Reading the interface of a nanobody against a HARE-type domain

The starting design is a 114-residue nanobody that lays its CDR loops and part of its framework against a mostly helical surface of the target, an HTH HARE-type domain-containing protein from Bacteroidota.

Target: MVEKREYVKRLGVFLHQNGTTMSITELADHLKRNHFKTDSGADYEGGRGTYGFISTTYDWLVAQGQQAEADSVAKAFTKPDGSYAY

Starting design: QVQLQESGGGLVQAGGSLRLSCAASGSSISDDVMGWYRQAPGKQREFVAISIEESTLEAGSVKGRFTISRDNAKNTVYLQMNSLEPEDTAVYYCNVLRGFRIYWGQGTQVTVSA

Backbone model:
Amino acid sequence: MVEKREYVKRLGVFLHQNGTTMSITELADHLKRNHFKTDSGADYEGGRGTYGFISTTYDWLVAQGQQAEADSVAKAFTKPDGSYAY
Amino acid sequence: QVQLQESGGGLVQAGGSLRLSCAASGSSISDDVMGWYRQAPGKQREFVAISIEESTLEAGSVKGRFTISRDNAKNTVYLQMNSLEPEDTAVYYCNVLRGFRIYWGQGTQVTVSA
């Protein structure tokens, strides 16, 4: 299994470059189905921990010097109202 | 530069199955993110499936009916479509992400009759 932040980076860049987005709920279900866990060991259910995970992934990418990838992640996932989850 | 060629589309009755293939040429796709999108007449192009290494994701509207897979030795990605419905009628496109660029195939028509 690829590391969870690297996974979300690749997913986010793909979605953004395709001009599409994924809801926070779909992302959480996907993370759970692939057995990714929060840092506390819980499932990503109903958006639990998913907002924080997007934010942490963004910060990690910026620290890696990957600003363009971070920006893509910030624009790939949406809240129920359709606005970006980041 | 990678080139993608879809095949396997056609006319099928509701409840039927099709397998789409997307053959890549020019370079290996083994390290790439690959996906399937579809576009029905008068609608926006919509996400169908994505493959990232061993992980896959299918859109909620096709979950449990469609499966993306790949065979890196054949440089090919597949979309197995089961329990087809008339609403699945669309042009299906495969694509690949390299860096920040998406490379698209030409599309293959899938038509599901009632």

Numbering is sequential along each chain, not by an antibody scheme. The binder's V33, Y37, I50, N95, L97 and I102 surround target F14. CDR2 also covers target Y7, R10 and L11, while CDR3 reaches target V13, Q17 and N18. All structures and binding effects here come from prediction, not measurement. Each trial swaps binder residues in the working design, the best so far.

Trial 1. Binder D31 hydrogen-bonds through its backbone to target R10. What does D31->N do to binding?

Result: Predicted binding is about unchanged, and the swap is not kept. N31 only grazes R10, and binder L97 loses target Q17, apparently at little cost.

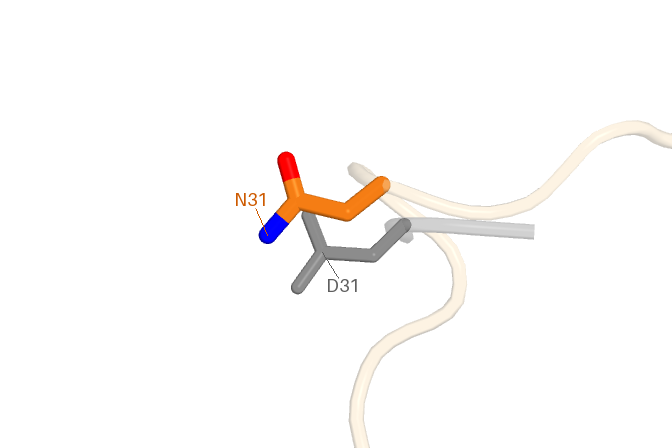
D31->N, with no target residue near enough to draw; close-ups show old side chains in gray, new ones in orange and target residues in blue. Dashes in these pictures mark polar contacts in a single prediction; only those that persist from model to model count as bonds in the text.

Trial 2. Binder I52 rests against target Y7, R10 and L11. Does I52->P improve the fit?

Result: No, predicted binding is far worse, and no reliable pose emerges. Proline may distort the CDR2 backbone.

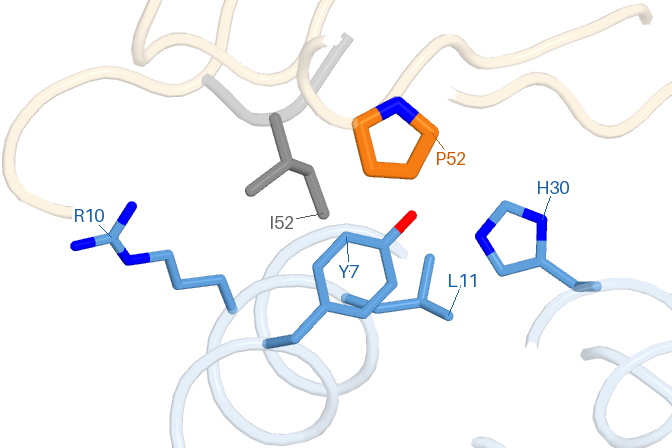
I52->P beside target Y7, R10 and L11.

Trial 3. Binder S55 lies against target Y7. Would binding suffer with S55->G?

Result: No, it is predicted to improve, and G55 joins the working design. Glycine merely brushes target Y7, H30 and N34, but binder E53 now meets Y7. A more flexible loop may let this neighbour settle.

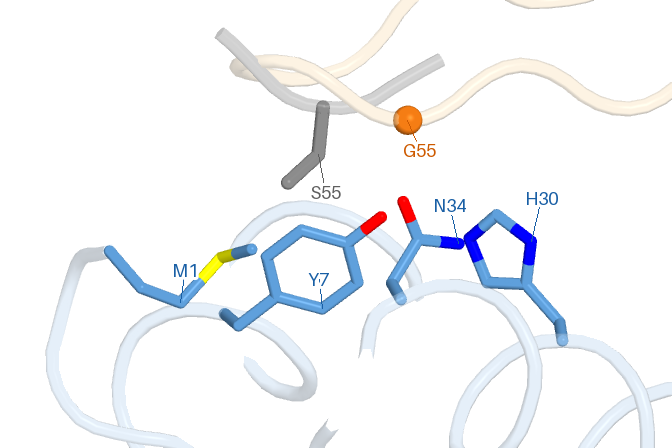
S55->G near target Y7, H30 and N34.

Trial 4. How does I52->L, at the contact with target Y7, R10 and L11, affect complex formation?

Result: It is predicted to be disfavoured. Leucine keeps Y7 and L11 but loses R10, and binder E53 loses its Y7 contact and R10 salt bridge. The two side chains are isomers, so branching probably matters.

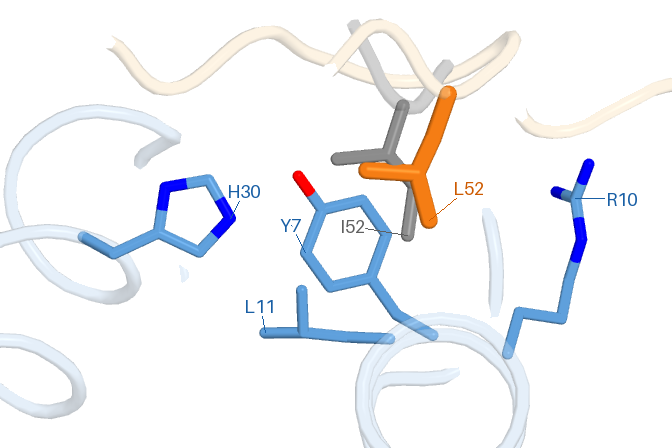
I52->L with target Y7, R10 and L11.

Trial 5. Binder F100 touches target V13, Q17, A68 and E69, and binder I102 touches target F14, Q17 and N18. Does F100->T/I102->V bind better?

Result: No, it is predicted to bind worse. T100 retains only a backbone hydrogen bond to Q17, and V102 touches Q17 alone. Lost hydrophobic coverage is the likely cost, though neither swap is isolated.

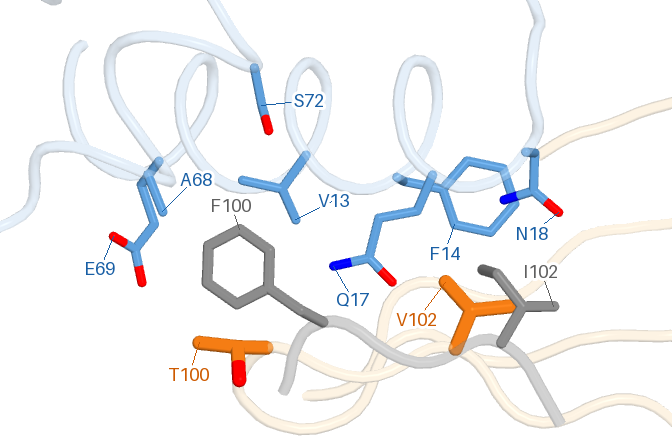
F100->T/I102->V among target V13, F14, Q17, N18, A68 and E69.

Trial 6. Binder G55 skims target Y7, H30 and N34, while binder L57 rests on target M22. Is G55->R/L57->D a downgrade?

Result: No, it is predicted to be a lateral move, and is not kept. R55 meets target Y7, N34 and F36. D57 trades M22 for a hydrogen bond to H30 and a salt bridge with target R33, and binder T56 adds backbone hydrogen bonds. However, binder I52 loses target R10 and binder E53 loses Y7. Those losses, plus the cost of stripping water from charges, may cancel the gains.

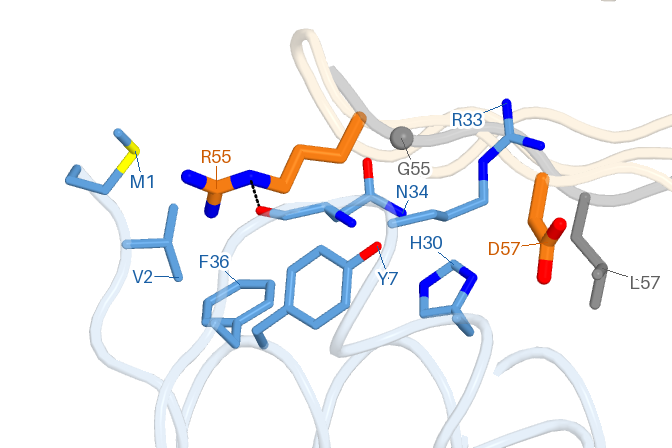
G55->R/L57->D with target Y7, H30, R33, N34 and F36.

Trial 7. Binder E53 touches target V2 and Y7 and forms a salt bridge with R10. Binder F100 covers target V13, Q17, A68 and E69. What does E53->F/F100->L do to binding?

Result: It enhances predicted binding, and both swaps are carried forward. F53 lies against V2, Y7 and R10, while L100 keeps V13 and E69. An aromatic ring against tyrosine and arginine may outweigh the salt bridge, but either swap could supply the gain.

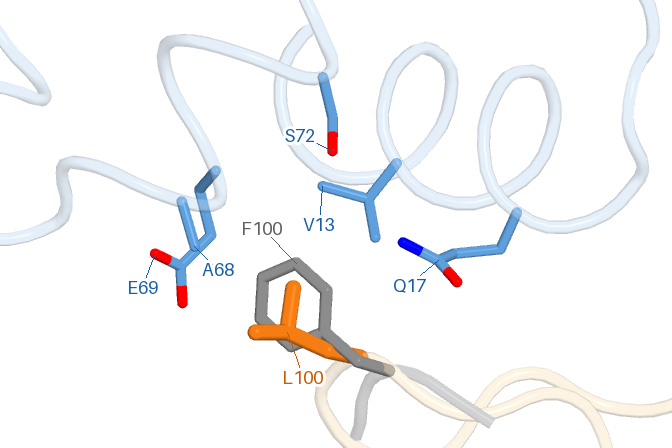
F100->L near target V13, Q17, A68 and E69.

Trial 8. Binder I52, now beside F53, still touches target Y7, R10 and L11. Does I52->L improve complementarity in this setting?

Result: No, predicted binding worsens. Leucine touches the same three residues, so the contacts do not explain the loss.

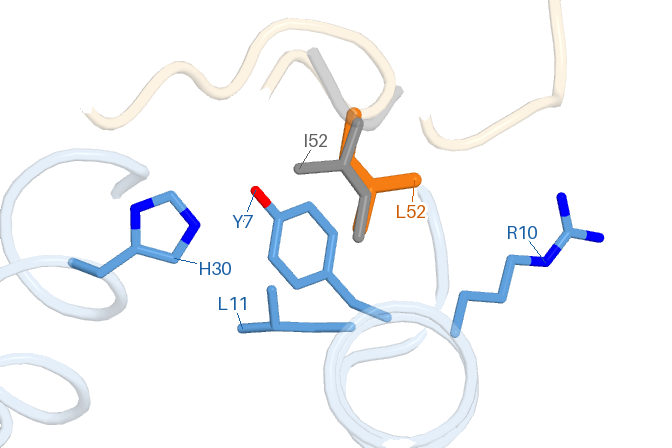
I52->L against target Y7, R10 and L11.

Trial 9. Binder F53 covers target V2, Y7 and R10, and binder L100 meets target V13 and E69. Would binding suffer with F53->G/L100->S?

Result: Yes, it is expected to suffer. G53 makes no lasting contact, and S100 offers only a backbone hydrogen bond to target Q17. Removing two hydrophobic side chains probably leaves too little packing.

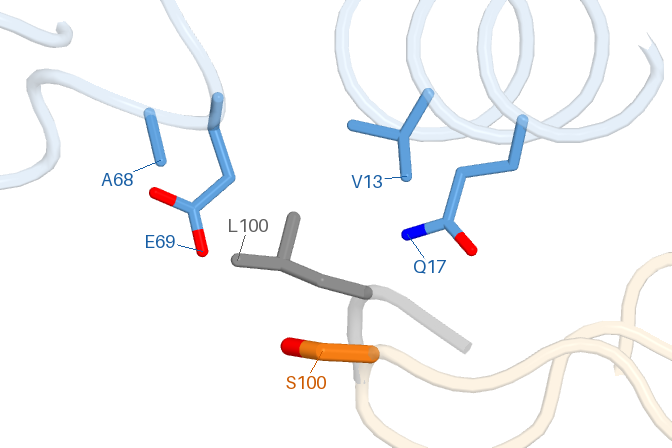
L100->S beside target V13, Q17, A68 and E69.

Trial 10. Binder I50 rests on target F14, and binder G55 grazes target Y7 and N34. How does I50->L/G55->N affect complex formation?

Result: It is predicted to be favoured, and both swaps enter the working design. L50 reaches target L11 as well as F14, while N55 hydrogen-bonds to Y7 and lies against Y7 and N34. Either closer fit could contribute.

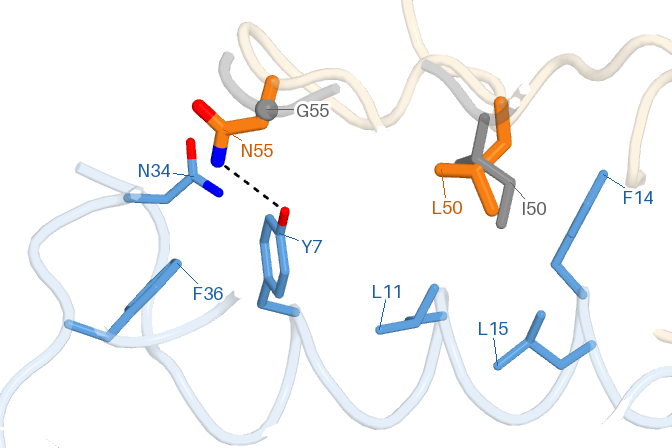
I50->L/G55->N with target Y7, L11, F14 and N34.

Trial 11. Binder G35 just brushes target F14, and binder N55 engages target Y7 and N34. Does G35->R/N55->Y bind better?

Result: No, it is predicted to bind far worse, with no dependable pose. Arginine may crowd F14 where glycine leaves room, although the tyrosine could also be responsible.

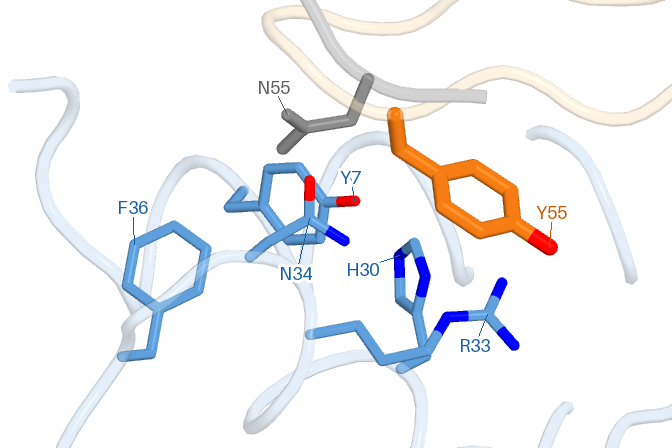
N55->Y near target Y7, H30 and N34.

Trial 12. Binder V33 sits against target F14, which binder M34 scarcely reaches. Is V33->I/M34->D a downgrade?

Result: Yes, a predicted downgrade. I33 adds target L11, but binder L50 loses it, and binder D31 and I52 lose target R10. New contacts from binder Y37 and L97 do not appear to compensate. D34 still hardly meets F14; this position usually faces the nanobody's core, where a charge could disturb the fold.

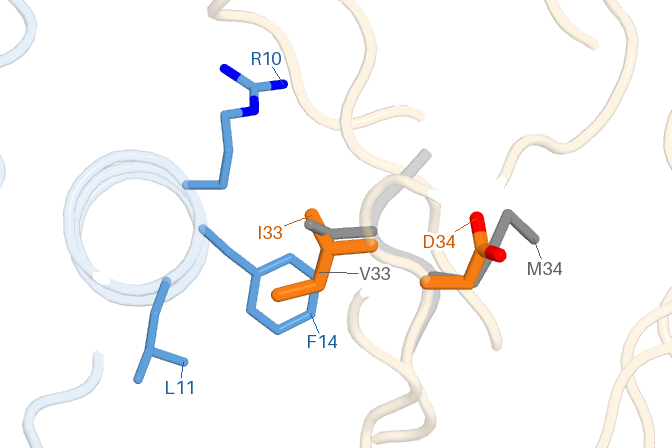
V33->I/M34->D beside target R10, L11 and F14.

Trial 13. Binder D31 still has its backbone hydrogen bond to target R10. What does D31->N do in the present working design?

Result: It leaves predicted binding about the same, so D31 stays. N31 keeps the bond, which suggests that the side-chain charge matters little.

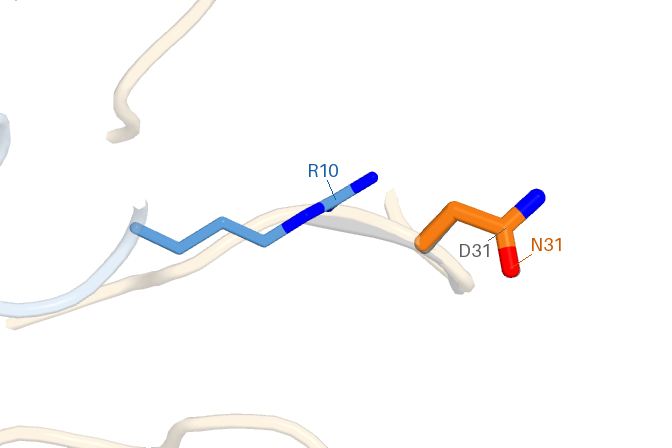
D31->N with target R10.

Trial 14. Binder L50 spans target L11 and F14. Does L50->V improve the fit?

Result: No, modelled binding worsens. V50 keeps only F14, probably being too short to reach L11. Binder F53 also loses target Y7, and binder N55 shifts its hydrogen bond from Y7 to target N34.

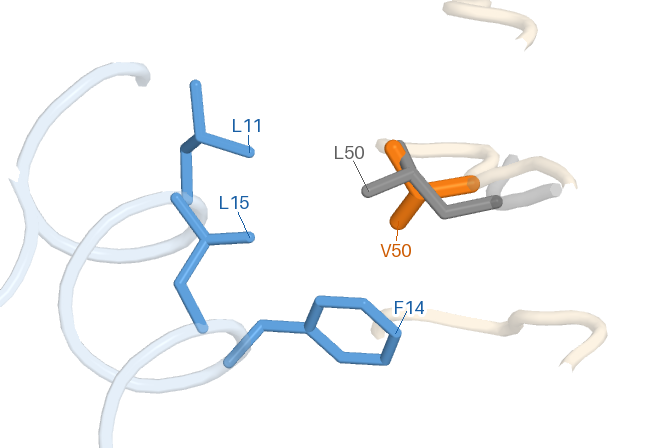
L50->V against target L11, F14 and L15.

Trial 15. Binder F53 touches target V2, Y7 and R10, and binder L100 now touches target V13, A68 and E69. Would binding suffer with F53->G/L100->N?

Result: Yes, predicted binding suffers. G53 has no stable contact, and N100 hydrogen-bonds to E69 but gives up V13 and A68. The new bond seems unable to repay the packing lost at both positions.

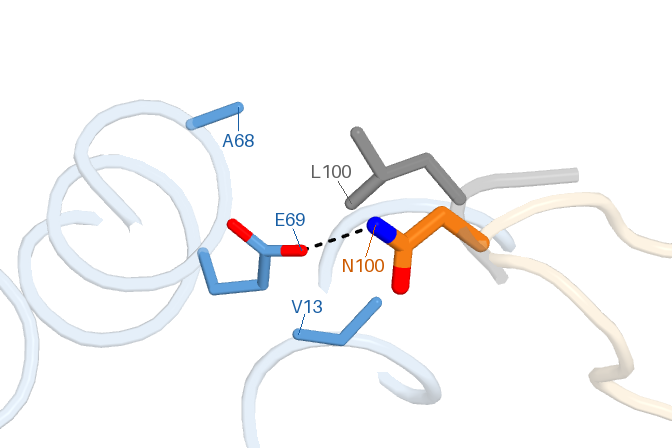
L100->N near target V13, A68 and E69.

Trial 16. Binder I52 meets target Y7, R10 and L11, and binder L100 meets target V13, A68 and E69. How does I52->Y/L100->N affect complex formation?

Result: It is predicted to be strongly disfavoured. Y52 keeps all three partners and hydrogen-bonds to the Y7 backbone. N100 bonds to target Q17 and E69 but leaves V13 and A68. Binder F53 loses R10 and binder N55 moves to target H30, so tyrosine's bulk may displace CDR2, compounding the lost packing at 100.

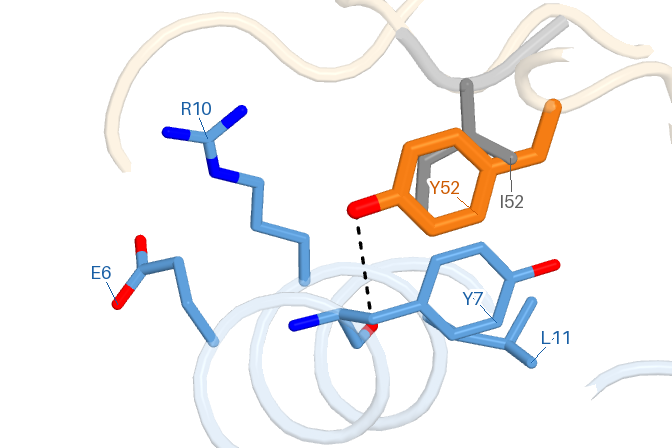
I52->Y with target E6, Y7, R10 and L11.

Trial 17. Starting from those same contacts at binder I52 and L100, does I52->V/L100->E bind better?

Result: No, it is predicted to bind far worse. V52 loses target L11, and CDR2 loosens its hold on target Y7. E100 makes a backbone hydrogen bond to target Q17 but puts a negative charge near target E69. Lost packing and repulsion may both contribute.

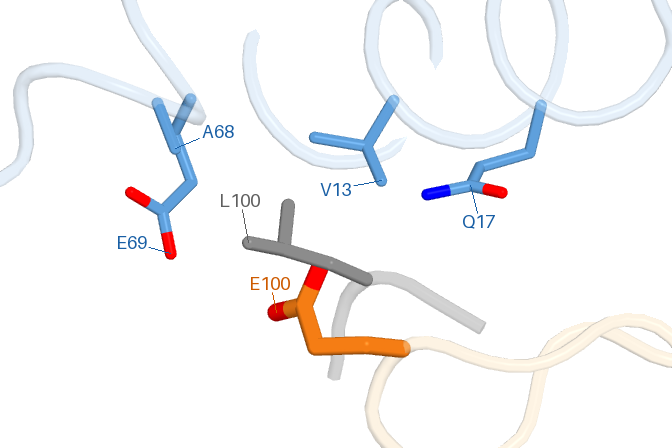
L100->E beside target V13, Q17, A68 and E69.

The best design overall is the one from trial 10, carrying I50->L/E53->F/S55->N/F100->L. Its interface is modelled with confidence, and it is predicted to bind far better than the start.

Final design: QVQLQESGGGLVQAGGSLRLSCAASGSSISDDVMGWYRQAPGKQREFVALSIFENTLEAGSVKGRFTISRDNAKNTVYLQMNSLEPEDTAVYYCNVLRGLRIYWGQGTQVTVSA

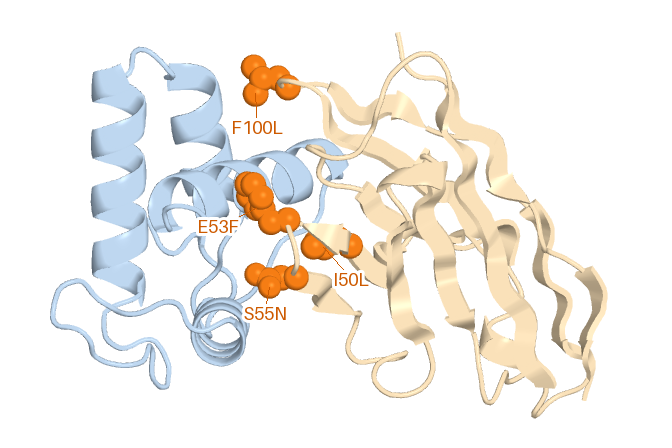
The final complex, with the target pale blue, the binder pale orange and side chains that differ from the start as orange spheres.

The predictions favour a binder that covers the target's hydrophobic helical face with closely fitting side chains. In CDR2, that means leucine at 50 spanning target L11 and F14, and isoleucine at 52 against target Y7, R10 and L11, where even leucine fares worse. They also favour an aromatic ring at 53, a modest polar residue at 55 that can bond to target Y7, and a hydrophobic residue at 100 over target V13 and A68, though these choices come from paired swaps. Binder Y37, N95, L97 and I102 complete the cover of target F14, with Y37 and N95 hydrogen-bonding to target T20 and N18, respectively.

The predictions argue against proline at binder position 52 and valine at 50. Less certainly, since the swaps are paired, they discourage bulk at 35 or 52, charge at 34, shrinking 53 or 102, and small polar or acidic residues at 100. Extra hydrogen bonds bring no predicted gain in these trials when hydrophobic packing is given up to make them.